# Replacements in an antibody Fv against toxin CcdB

Target, toxin CcdB from Acetobacteraceae: MQHDLFANPSRRSRPLYPLIVALQANIVGGESEMIAPLTPVTPGTPITRLLPIVEHGGGRYAVMFPLMTNLSARLLRHPVGSIAHYRDDLTRALDWLFFGI

Starting Fv, numbered sequentially along each chain: VH: EVQLVESGGGLVQPGGSLRLSCVASGFTVGSSNMNWVRQAPGKGLEWLSYIDKDRGDKYYADSVKGRFTISRDNAKNSMYLQMNSLRAEDTAVYYCVRRDLNLIPISEDDQNDSWGQGTLVTVSS VL: DIVMTQSPLSLPVTPGEPASISCRSSQSVLYLPLNLLDWYLQKPGQSPQLLIYLGILRASGVPDRFSGSGSGTDFTLKISRVEAEDVGVYYCMQNRHPNTFGQGTRLEIK

All structures and binding outcomes here are computed, not measured.

## Light Pro33Ala

What happens when alanine replaces this CDR-L1 proline?

Prediction: The variant is expected to be a stronger binder and becomes the reference. Proline rests against target Pro46, Leu51 and Met64, whereas alanine only grazes Thr45 and Pro46. Elsewhere, light Leu32 reaches target Pro66, heavy Asp109 forms a salt bridge with target Arg12, and target Tyr17 trades heavy Ile104 for Ile106. The benefit may come from letting the loops settle differently.

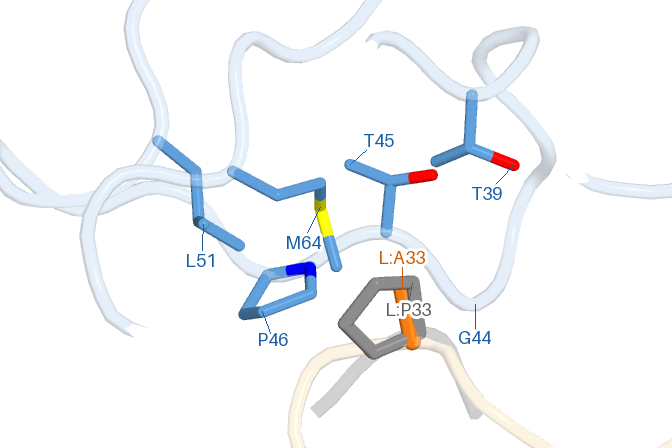
Light Pro33Ala near target Thr45, Pro46, Leu51 and Met64, with the old side chain gray, the new one orange and target residues blue. Here and below, any dashes link polar atoms that lie close in one sampled model; the discussion ignores those that don't recur across predictions.

## Heavy Ile106Val and Ser107Asn

How do these neighboring CDR-H3 replacements affect binding?

Prediction: Computed affinity falls. Heavy Ile106 lies against target Asn8, Pro9, Tyr17 and Leu71, while the shorter valine makes only glancing contacts. Heavy Asn107 gains a hydrogen bond to the backbone of target Asn70 and closer contact with Leu71. Lost packing may outweigh these gains, but the two effects cannot be separated.

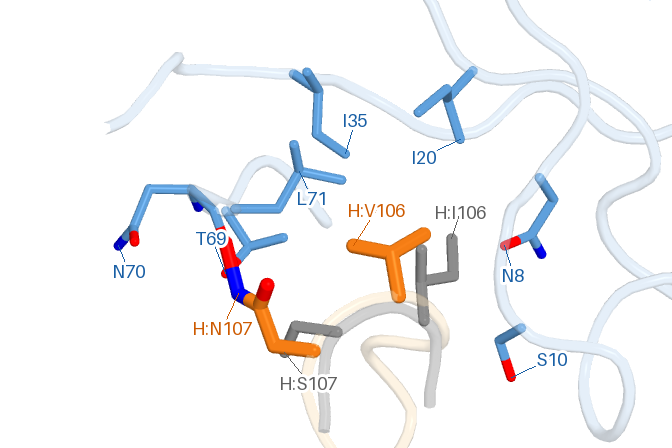
Heavy Ile106Val and Ser107Asn near target Asn8, Asn70 and Leu71.

## Light Ala33Gln and Leu57Ile

What follows from glutamine in CDR-L1 together with isoleucine in CDR-L2?

Prediction: The pair is predicted to destabilize the complex. Glutamine reaches further than alanine, meeting target Thr39 and Met64 and hydrogen bonding to Thr45 and the Pro40 backbone. However, light Ile57 keeps only target Ser13 and Leu16, losing Pro15. Heavy Ile106 also loses contacts, and heavy Asp109 its salt bridge. New hydrogen bonds apparently fail to offset these losses.

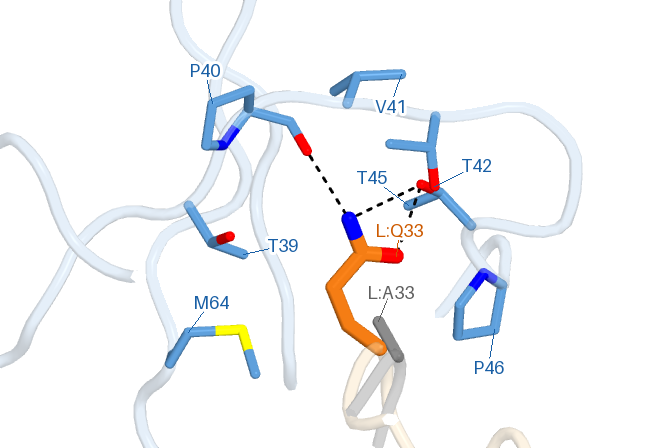
Light Ala33Gln near target Thr39, Pro40, Thr45 and Met64.

## Heavy Asp109His and light Leu32Ile

How does the Fv fare with these CDR-H3 and CDR-L1 replacements?

Prediction: A weaker binder is expected. Histidine gives up the aspartate's salt bridge with target Arg12 and finds no lasting partner. Light Ile32 retains target Pro66 and adds Leu51. Losing the charge pair is a plausible cause, though neither replacement is tested alone.

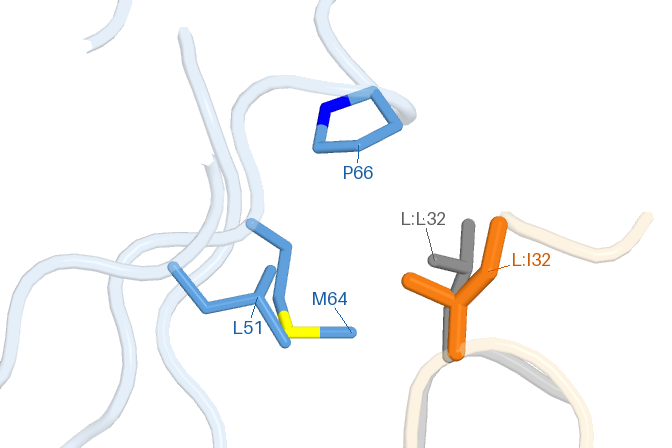
Light Leu32Ile near target Leu51, Met64 and Pro66.

## Heavy Ile106Val and light Leu34Met

What if valine in CDR-H3 is paired with methionine in CDR-L1?

Prediction: Modelled affinity falls. Valine keeps target Leu71 and finds Ile20 but leaves Asn8, Pro9 and Tyr17. Methionine exchanges leucine's contacts with target Leu16, Tyr17 and Met64 for Leu67. Heavy Leu103 also loses its backbone hydrogen bond to target Tyr17. Even conservative replacements seem able to disturb this hydrophobic patch.

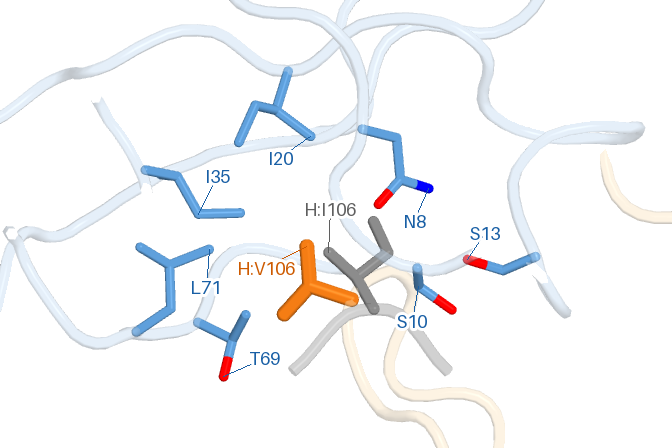
Heavy Ile106Val near target Asn8, Ile20 and Leu71.

## Light Leu57Arg

What does a positive charge do at this CDR-L2 position?

Prediction: The variant is expected to be a far weaker binder. Leucine covers target Ser13 and the helical residues Pro15 and Leu16. The arginine variant cannot be placed reliably, so its contacts are unknown. A long, charged side chain probably suits this largely nonpolar spot poorly.

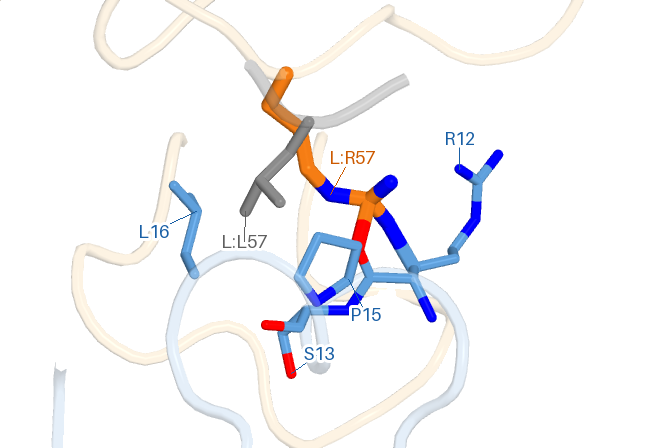
Light Leu57Arg near target Arg12, Ser13, Pro15 and Leu16.

## Heavy Ile104Phe and light Arg58His

What comes of phenylalanine in CDR-H3 alongside histidine in CDR-L2?

Prediction: Computed affinity rises, and both replacements enter the reference. Isoleucine contacts target Leu67 and Thr69; phenylalanine keeps these and extends to Tyr17, Ile35 and Pro37, although heavy Ile106 loses some packing. Histidine preserves arginine's backbone hydrogen bond to target Arg12. The phenyl ring plausibly fills the hydrophobic site better, but the gain belongs to the pair.

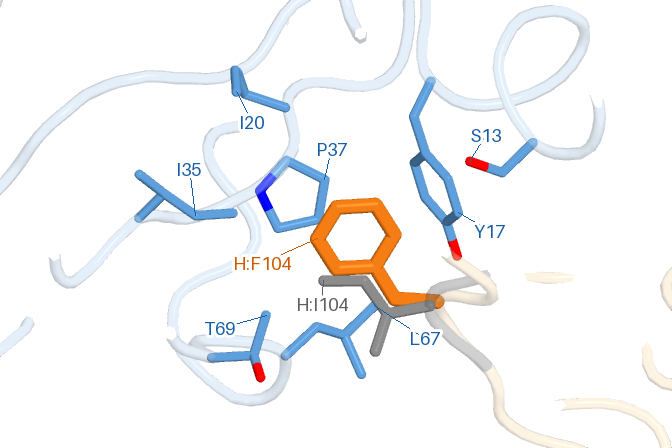
Heavy Ile104Phe near target Tyr17, Ile35, Pro37, Leu67 and Thr69.

## Light Gly55Ala

Does adding a methyl group here in CDR-L2 matter?

Prediction: Modelled affinity is about the same, and the reference keeps glycine. Neither residue makes lasting contact with the target, so the methyl group seems to have little to offer or disrupt.

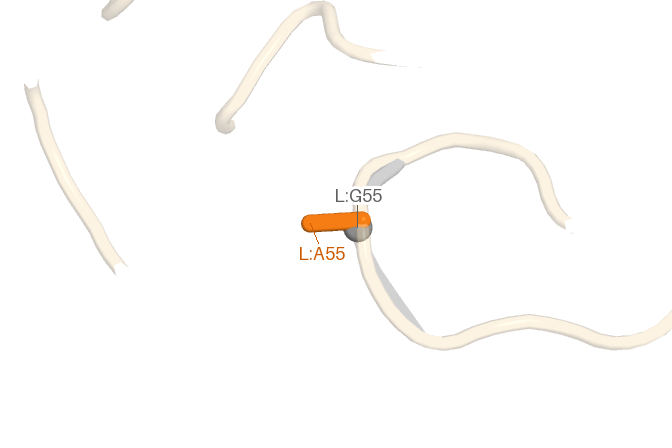
Light Gly55Ala, with no target residue close enough to be drawn.

## Light Tyr53Arg

What happens when this framework tyrosine becomes arginine?

Prediction: Binding is expected to be essentially unchanged, so tyrosine stays. It only brushes target Arg12, and the new arginine has no steady partner on the target. Little appears to depend on that marginal contact.

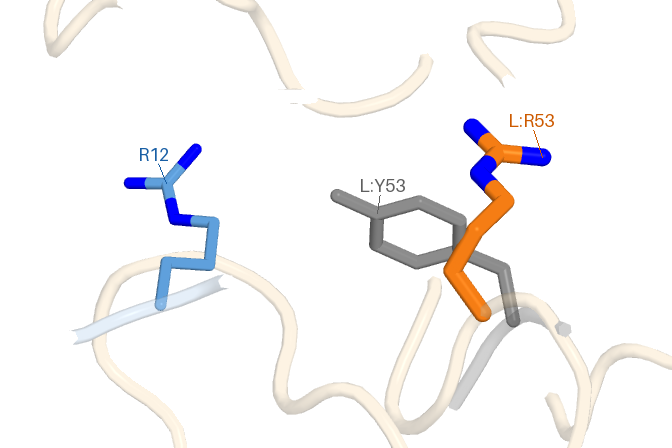
Light Tyr53Arg near target Arg12.

## Heavy Phe104Tyr

How does a hydroxyl on this CDR-H3 ring affect the complex?

Prediction: It is predicted to destabilize the complex. Tyrosine keeps target Leu67 and gains a backbone hydrogen bond to Arg12, but abandons Tyr17, Ile35, Pro37 and Thr69. Heavy Pro105 takes over part of that surface. The cost of burying a polar hydroxyl may push the ring out of place.

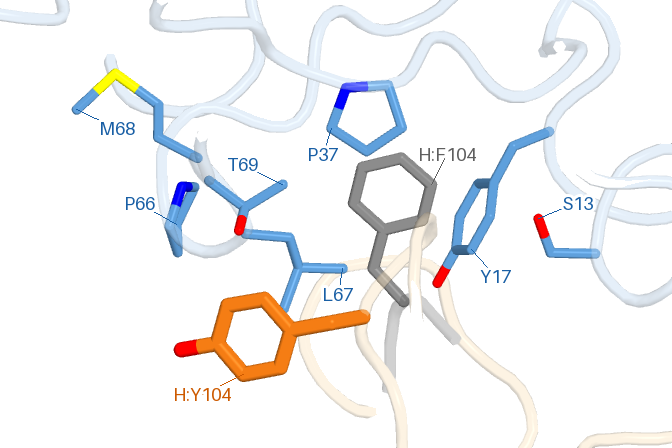
Heavy Phe104Tyr near target Tyr17, Pro37, Leu67 and Thr69.

## Heavy Gln111Glu

What if this CDR-H3 amide becomes an acid?

Prediction: The replacement is predicted to stabilize the complex and joins the reference. Glutamine simply rests against target Arg12, whereas the similarly sized glutamate forms a salt bridge with it. Charge pairing likely explains the gain, which comes despite light His58 losing its backbone hydrogen bond to the same arginine.

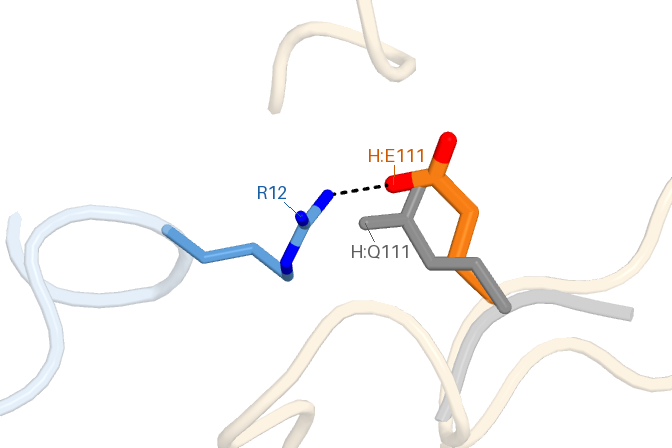
Heavy Gln111Glu near target Arg12.

## Heavy Glu111Pro

How does proline compare at the same position?

Prediction: Expected affinity falls. Proline hardly reaches target Arg12, and glutamate's salt bridge disappears. Heavy Asp110 pairs with that arginine instead, apparently without making up the difference. Proline's restricted backbone may also reshape the loop.

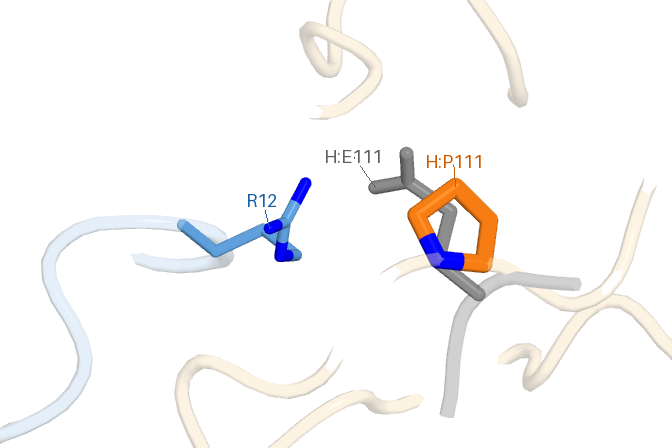
Heavy Glu111Pro near target Arg12.

## Light Ala33Pro

What does restoring the original CDR-L1 proline do now?

Prediction: This variant is expected to be a weaker binder. Alanine's contact with target Thr45 gives way to proline's with Leu51 and Met64, and light Leu32 loses target Pro66. This mirrors the first variant, suggesting that alanine helps partly by letting its neighbor reach the target.

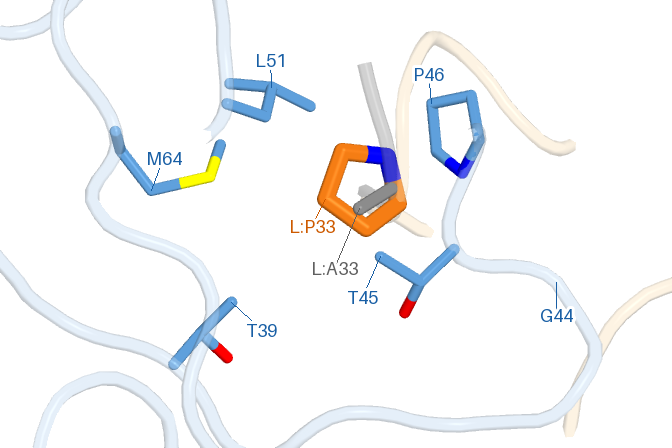
Light Ala33Pro near target Thr45, Leu51 and Met64.

## Light Leu57Asp

What does a negative charge do in place of this CDR-L2 leucine?

Prediction: Computed affinity falls sharply. Leucine's close fit with target Ser13, Pro15 and Leu16 dwindles to faint contacts with Arg12, Pro15 and Leu16, and no salt bridge appears. Aspartate probably sacrifices hydrophobic burial without gaining a charge partner.

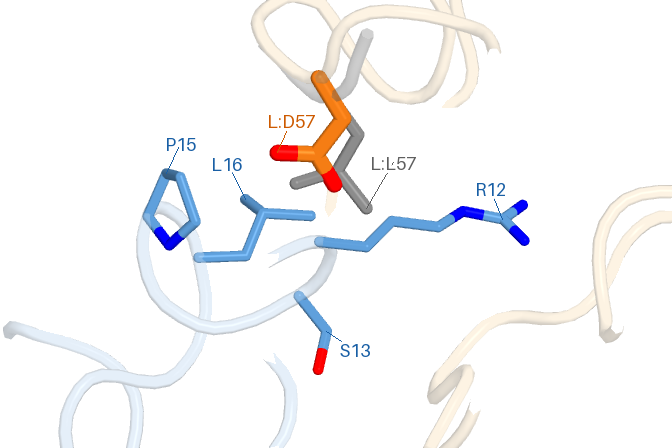
Light Leu57Asp near target Arg12, Ser13, Pro15 and Leu16.

## Light Leu57Phe

How does a larger hydrophobic side chain fare there?

Prediction: It is predicted to destabilize the complex greatly. Phenylalanine keeps target Ser13 and Leu16 but trades Pro15 for Tyr17, while light Leu54 loses target Leu16. Together with the charged variants, this suggests that the site needs leucine's shape as well as its nonpolar character.

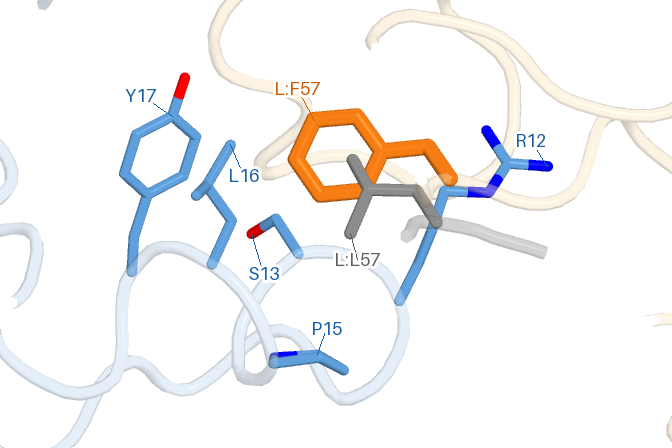
Light Leu57Phe near target Ser13, Pro15, Leu16 and Tyr17.

## Light Pro33Ala and Arg58His with heavy Ile104Phe and Gln111Glu

The best design carries these four replacements. It is expected to be a far stronger binder than the starting Fv, and its interface is modelled with confidence.

Final Fv: VH: EVQLVESGGGLVQPGGSLRLSCVASGFTVGSSNMNWVRQAPGKGLEWLSYIDKDRGDKYYADSVKGRFTISRDNAKNSMYLQMNSLRAEDTAVYYCVRRDLNLFPISEDDENDSWGQGTLVTVSS VL: DIVMTQSPLSLPVTPGEPASISCRSSQSVLYLALNLLDWYLQKPGQSPQLLIYLGILHASGVPDRFSGSGSGTDFTLKISRVEAEDVGVYYCMQNRHPNTFGQGTRLEIK

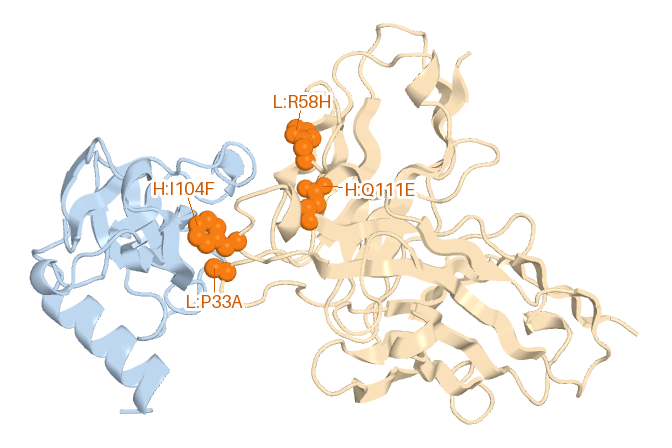
The final complex, with the target pale blue, the binder pale orange and side chains that differ from the start as orange spheres.

## What CcdB wants from a binder

In CDR-H3, the predictions favor a hydrophobic core with an acid nearby. Heavy Phe104 spans target Tyr17, Ile35, Pro37, Leu67 and Thr69, while heavy Leu103, Pro105 and Ile106 add packing and backbone hydrogen bonds. Heavy Glu111 pairs with target Arg12.

On the light chain, they favor leucine at position 57, joined around target Leu16 by the nonpolar light Leu34, Leu54 and Ile56. A small alanine is preferred at light position 33, with light Leu32 against target Pro66.

The predictions argue most strongly against charge or aromatic bulk at light position 57. They also disfavor tyrosine at heavy 104 and proline at heavy 111 or light 33. Valine at heavy 106 is suspect, though tested only in pairs, while the replacements tried at light 53 and 55 make little predicted difference.